Engineer: The target is the SPRY domain-containing protein from Streblomastix strix, possibly just one domain of it: MKYEIGIGIIDAKQNDIPHPFNYNNPRNNNTICLVGFTPFVKGNAKYGSGCKEIKQGDKVNVIVDLQSNPHTFCLAINKLIQPFCVKLIPNRVKFILLFGEKDGEWEFNSLEELAQGIDLSKIEERKCFKYE

The starting nanobody, numbered sequentially along its chain, is: QVKLEESGGGLVQAGRSLRLSCAASEHFSSLNAIGWFRQAPGKERESVAVITISDGELSYADSVKGRFTISRDNAKKTLYLQMNSLKPEDTAVYYCAAFRKGSMFERSWGQGTQVTVSS

In silico complex, binder last:
Amino acid sequence: MKYEIGIGIIDAKQNDIPHPFNYNNPRNNNTICLVGFTPFVKGNAKYGSGCKEIKQGDKVNVIVDLQSNPHTFCLAINKLIQPFCVKLIPNRVKFILLFGEKDGEWEFNSLEELAQGIDLSKIEERKCFKYE
Amino acid sequence: QVKLEESGGGLVQAGRSLRLSCAASEHFSSLNAIGWFRQAPGKERESVAVITISDGELSYADSVKGRFTISRDNAKKTLYLQMNSLKPEDTAVYYCAAFRKGSMFERSWGQGTQVTVSS
């Protein structure tokens, strides 16, 4: 049985990470994540996204812009911005790491503040979702 | 695990049609979604077409909209992909994948079927 790994954010108002992390758990309603190559917005899968599958050795950047209007979420994998954007995200968020197996591993490399927001015009409009 | 077996691949001339089938070992009611993915040589595997089981919603990659049609036969537990107006760019191994209820992390894959589109 192969299990995927994931990464994303959770609304900071929620104090616990949902477990089990599945689409029928209502506590997933406060999350945005990419699991494998499937985006999930508030627990709802966005199939057909075109996102790259996260694999061992990939470098993933979770990018949250809380200075622009609207606030946005996006991801880069190996410096390539993924075709998945979420707008109107919560004002305060926590980063989350997701494992389908107990022995999964993520390596934290950095937390950086960017001088400029990410140019989201390269992401097609239909790949941009509203959090609300 | 859901067992999935693809069939219907082959060599086909550009502009022609091909129909893929995927036989599943379980009724589709046990799934969140089922769909077709493909991997061309040297490229990452990408989504082609997916059915969300609960509401019947269909998702297609932009590159195949208007040319490919996903469908299913619940009684036969079989998923189909009708591929019309094939292009050389559609050359890939096509995989059936099922997303079982109960976990966002569990996914079953078939072994794949080769589709080669000659110009």

Analyst: All structures and effects on binding here are a model's predictions, plausible guesses rather than measurements.

Engineer: What does p.Leu31Phe do in the first round?

Analyst: It scores level with the starting design, which remains the incumbent. Neither side chain at this CDR1 position keeps steady contact with the target.

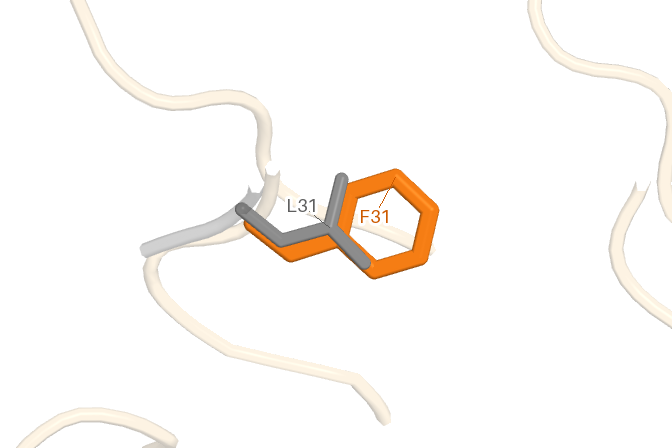
Close-up of p.Leu31Phe, with the old side chain gray and the new one orange; target residues, blue in other views, are too distant to appear. The close-ups each come from a single predicted structure, whose polar contacts are dashed; the description keeps to bonds found in a majority of the models.

Engineer: And p.Lys101Pro, in CDR3?

Analyst: The calculation has no preference, so lysine stays. It only grazes target Tyr23, while proline grazes Tyr23 and Asn24. Binder Phe105 gains a backbone hydrogen bond with target Glu4, without evident benefit.

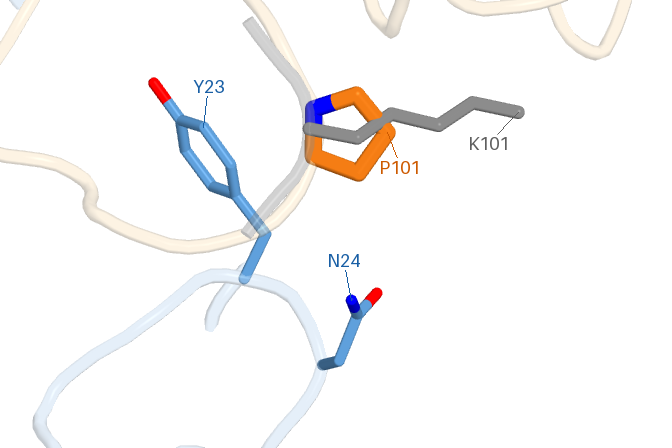
The p.Lys101Pro edit beside target Tyr23 and Asn24.

Engineer: What about p.Glu106Met?

Analyst: The modelled interaction is essentially unchanged, and glutamate stays. This CDR3 residue trades hydrogen bonding and packing with target Tyr3 for packing and a backbone hydrogen bond with Glu4, perhaps an even exchange.

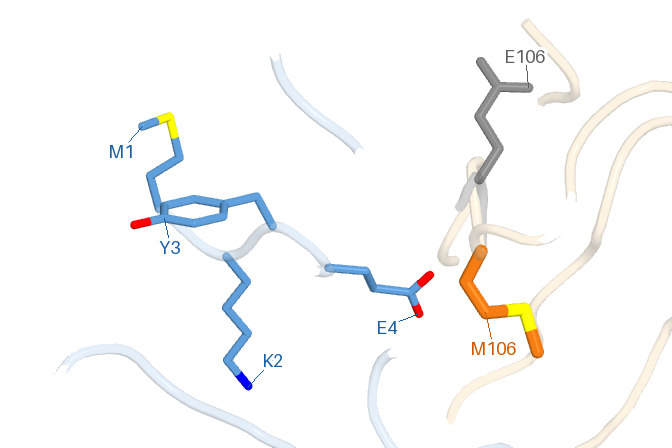
The p.Glu106Met edit with target Met1, Lys2, Tyr3 and Glu4.

Engineer: How does p.Ala33Phe fare?

Analyst: It scores below the incumbent. The CDR1 alanine rests against target Tyr47, and with phenylalanine the binder cannot be placed reliably. There is probably too little room for another ring.

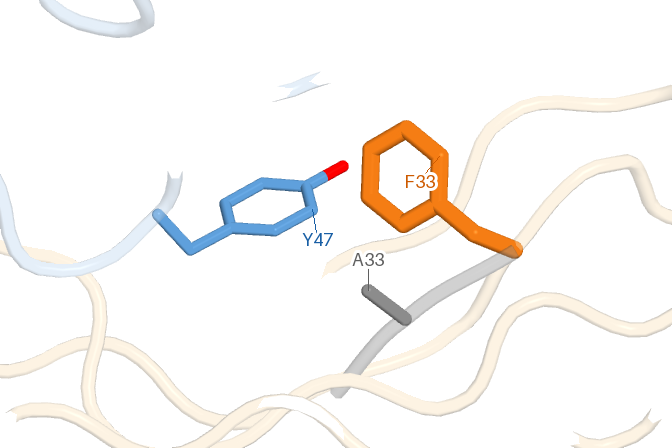
The p.Ala33Phe edit next to target Tyr47.

Engineer: What happens with p.Asn32Asp/p.Arg107Asn?

Analyst: The pair is computed to be favorable and becomes the incumbent. In CDR1, Asn32 packs against and hydrogen-bonds to target Tyr23; aspartate, a good acceptor for tyrosine hydroxyls, extends both interactions to Tyr47. In CDR3, Arg107 forms a salt bridge with target Glu4 and leans on target Phe37. Asparagine keeps just a hydrogen bond to Glu4, while binder Arg45 picks up the Phe37 contact. Neither edit can be credited alone.

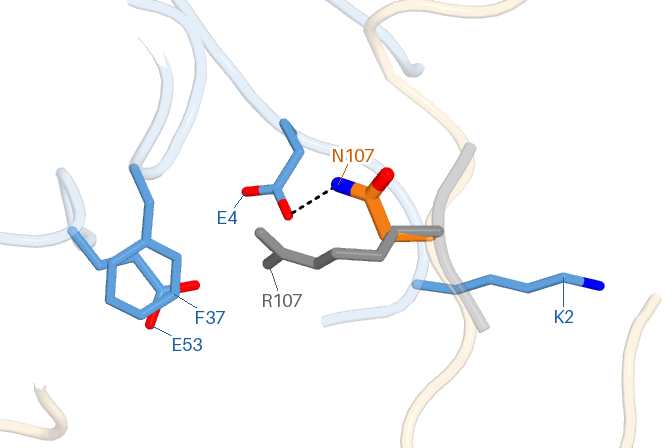
The p.Arg107Asn edit with target Lys2, Glu4, Phe37 and Glu53.

Engineer: Next is p.Thr52Val, in CDR2.

Analyst: It is heavily disfavored by the calculation. Threonine only brushes target Tyr47, yet the similarly sized valine leaves the binding mode uncertain. The hydroxyl may matter, but the contacts don't explain this result.

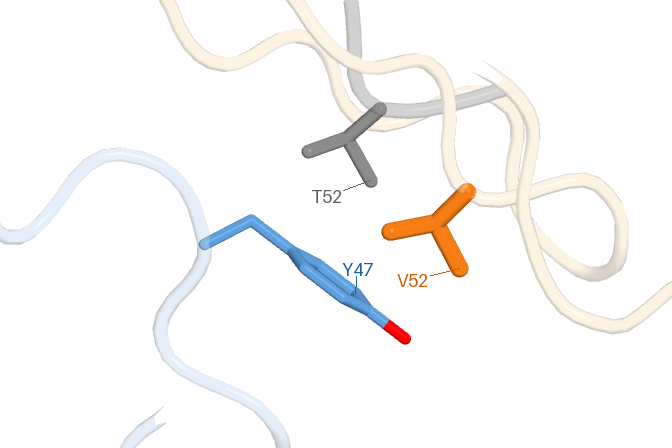
The p.Thr52Val edit near target Tyr47.

Engineer: Where does p.Asn107Phe land?

Analyst: Below the incumbent. The ring lies against target Glu4 and Phe37 but cannot keep asparagine's hydrogen bond to Glu4. Binder Arg45 also loses its contact with target Phe37 and a salt bridge to Glu53. The added packing apparently doesn't repay those losses.

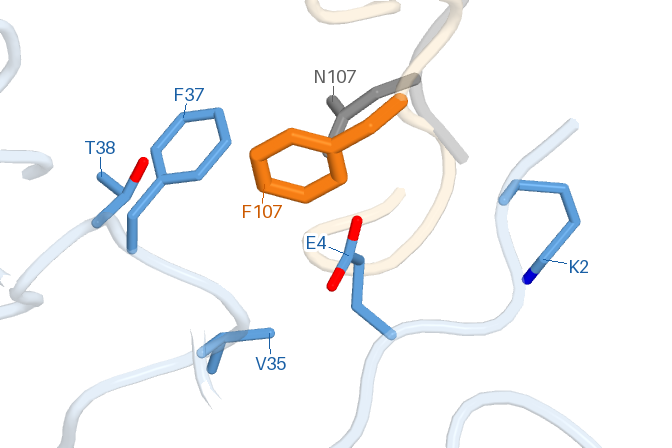
The p.Asn107Phe edit among target Lys2, Glu4, Val35, Phe37 and Thr38.

Engineer: And p.Asp32Val?

Analyst: This is expected to be a much weaker binder. Valine's side chain cannot supply aspartate's hydrogen bonds to target Tyr23 and Tyr47, which may be why no dependable complex emerges.

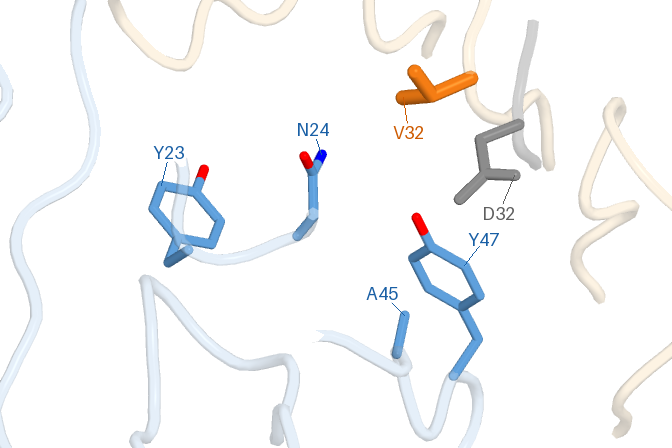
The p.Asp32Val edit with target Tyr23, Asn24, Ala45 and Tyr47.

Engineer: How about p.Asp32Lys/p.Phe99Trp?

Analyst: The combination is computed to be unfavorable, and its placement is doubtful. Lysine replaces the short acceptor between the target tyrosines with a long cation, while tryptophan enlarges the CDR3 ring that meets target Tyr47. Either could be responsible.

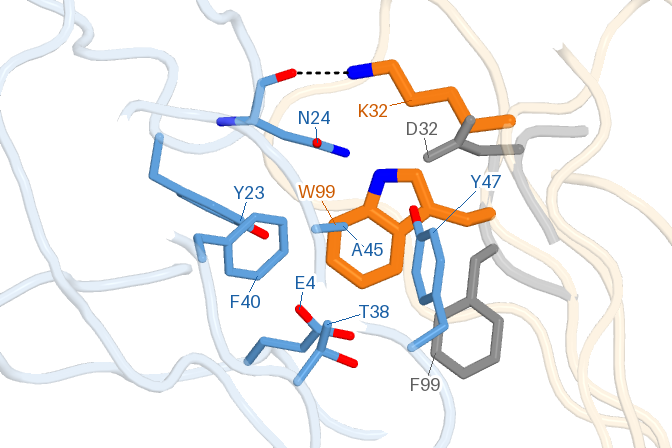
The p.Asp32Lys/p.Phe99Trp edits with target Glu4, Tyr23, Asn24, Thr38, Phe40, Ala45 and Tyr47.

Engineer: What does p.Phe99Leu do?

Analyst: It scores far below the incumbent, with no trustworthy binding mode. Leucine is still hydrophobic, so the fit against target Tyr47 probably depends on phenylalanine's particular flat shape.

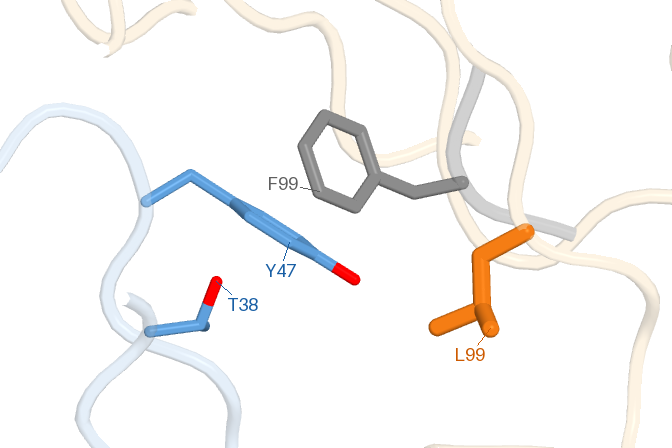
The p.Phe99Leu edit beside target Thr38 and Tyr47.

Engineer: And p.Met104Leu, further along CDR3?

Analyst: The modelled interaction gets stronger, giving a new incumbent. Methionine covers target Phe21, Asn22, Tyr23, Val35 and Phe40, whereas leucine merely skims Tyr23. The pose shifts, and binder Lys101 now lies against target Tyr23 and Phe40 and hydrogen-bonds to the Gly43 backbone. Some hydrogen bonds go, including binder Asp32's to target Tyr47, so the gain seems to come from the rearranged loop.

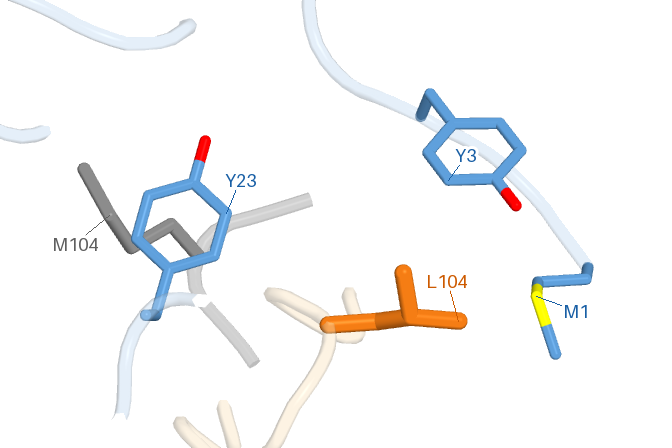
The p.Met104Leu edit, with the old binder laid onto the new pose, near target Met1, Tyr3 and Tyr23.

Engineer: What comes of p.Phe105Trp?

Analyst: It is computed to be very unfavorable. This CDR3 phenylalanine now nestles among target Tyr23, Thr38, Phe40 and Tyr47. Tryptophan sits against Tyr3 and Glu4 instead, presumably too large for that aromatic cluster.

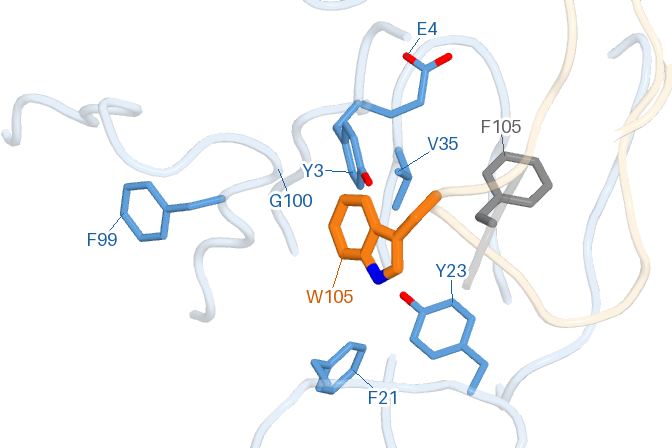
The p.Phe105Trp edit with target Tyr3, Glu4, Phe21, Tyr23, Val35, Phe99 and Gly100.

Engineer: And p.Glu106Gln?

Analyst: It is disfavored by the calculation, though neither residue holds a steady target contact. The effect may be indirect: binder Lys101 leaves target Tyr23, and binder Phe105 moves from target Thr38 and Phe40 toward Tyr3 and Gly100.

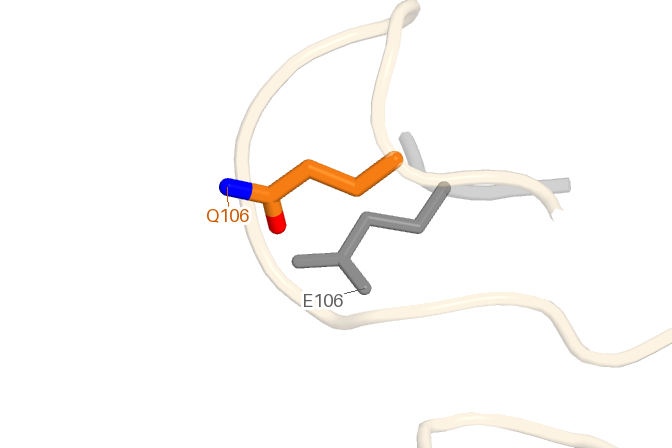
The p.Glu106Gln edit, with no target residue near enough to be drawn.

Engineer: How does p.Ser59Asn compare?

Analyst: It scores above the incumbent and replaces it. This CDR2 serine touches target Gly48 and hydrogen-bonds to its backbone. Asparagine keeps the packing but bonds to the backbone of Tyr47 and to Arg126. Its longer amide, both donor and acceptor, plausibly suits bridging them.

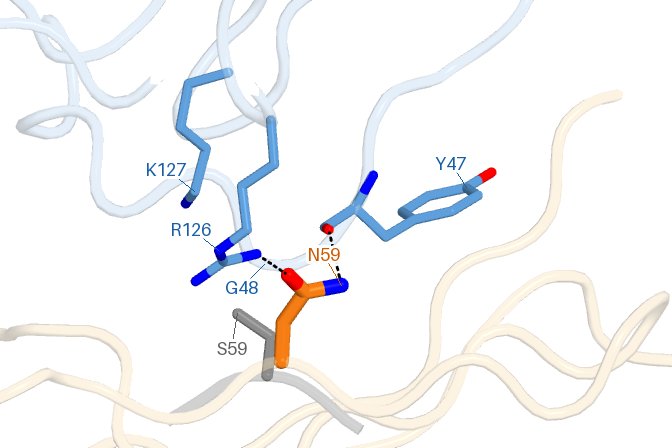
The p.Ser59Asn edit with target Tyr47, Gly48, Arg126 and Lys127.

Engineer: What about p.Lys101Ala?

Analyst: The modelled interaction gets weaker. Alanine just grazes target Asn24 and Tyr47, giving up lysine's packing with Tyr23 and Phe40 and its bond to Gly43. Binder Gly102 also loses a backbone hydrogen bond with target Asn24. Proline was probably tolerated earlier because lysine was hardly engaged then.

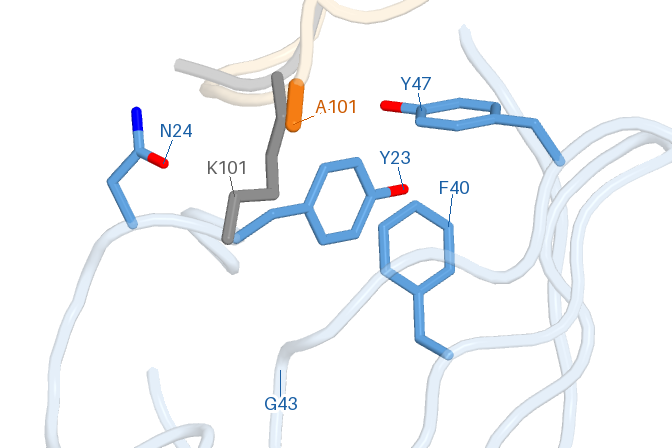
The p.Lys101Ala edit among target Tyr23, Asn24, Phe40, Gly43 and Tyr47.

Engineer: And p.Leu104Trp?

Analyst: It is expected to be a weaker binder. Leucine now rests on target Tyr3, while tryptophan spreads across Phe21, Asn22, Tyr23, Asn28, Cys33, Phe40 and Gly43. Binder Lys101 loses its hold on that patch. Like methionine, tryptophan seems to occupy space that lysine uses better.

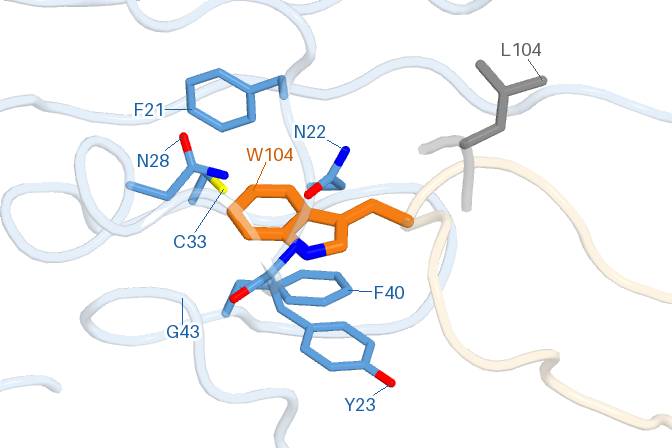
The p.Leu104Trp edit, with the old binder laid onto the new pose, against target Phe21, Asn22, Tyr23, Asn28, Cys33, Phe40 and Gly43.

Engineer: What does p.Asn107Ser do?

Analyst: It is favored by the calculation and carried forward. Serine keeps asparagine's packing and hydrogen bond with target Glu4 and adds a backbone hydrogen bond with Lys2. Binder Phe105 also pairs its backbone with Glu4, and binder Gln1 meets target Met1. The smaller side chain may let CDR3 settle closer to this strand.

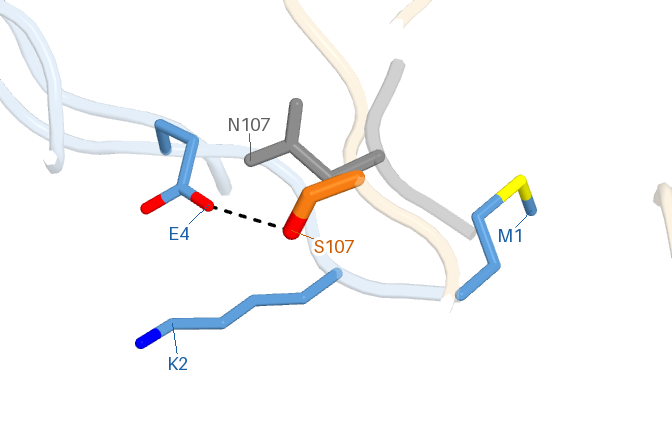
The p.Asn107Ser edit with target Met1, Lys2 and Glu4.

Engineer: Which design comes out best overall?

Analyst: The one carrying p.Asn32Asp/p.Ser59Asn/p.Met104Leu/p.Arg107Ser. It scores far above the start, with a confidently predicted interface: QVKLEESGGGLVQAGRSLRLSCAASEHFSSLDAIGWFRQAPGKERESVAVITISDGELNYADSVKGRFTISRDNAKKTLYLQMNSLKPEDTAVYYCAAFRKGSLFESSWGQGTQVTVSS

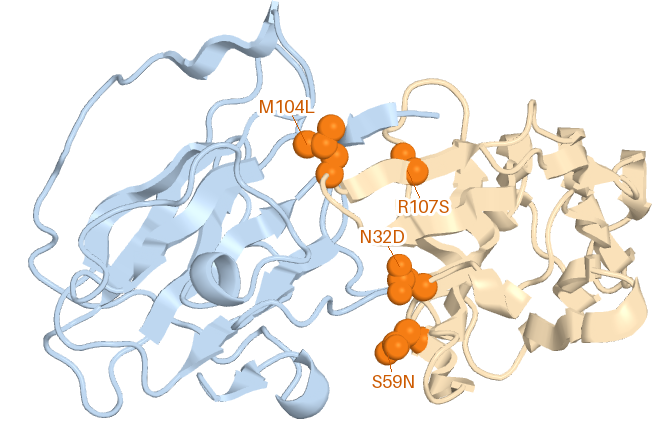
The final complex, with the target pale blue, the binder pale orange and side chains that differ from the start as orange spheres.

Engineer: So what does this target want from a binder?

Analyst: The predictions favor a close fit around target Tyr47, Tyr23 and Phe40. Tyr47 is surrounded by binder Asp32, Ala33, Thr52, Phe99 and Phe105, which suggests keeping position 32 short and polar, 33 small, threonine at 52 and phenylalanine at 99 and 105. Binder Lys101 supplies a long chain across target Tyr23 and Phe40, with Leu104 leaving it room.

At the edges, they favor hydrogen bonding: asparagine at binder position 59 for the target's Tyr47 backbone, and a small polar residue at 107 for the strand bearing Lys2 and Glu4. The framework also packs around target Phe37 and forms salt bridges to Lys55 and Arg126, though no edit tests those binder residues.

The predictions argue against added bulk at binder positions 33, 104, 105 and 107, valine at 32 or 52, leucine at 99, alanine at 101 and glutamine at 106. Above all, they disfavor extra packing that displaces a well-placed neighbor.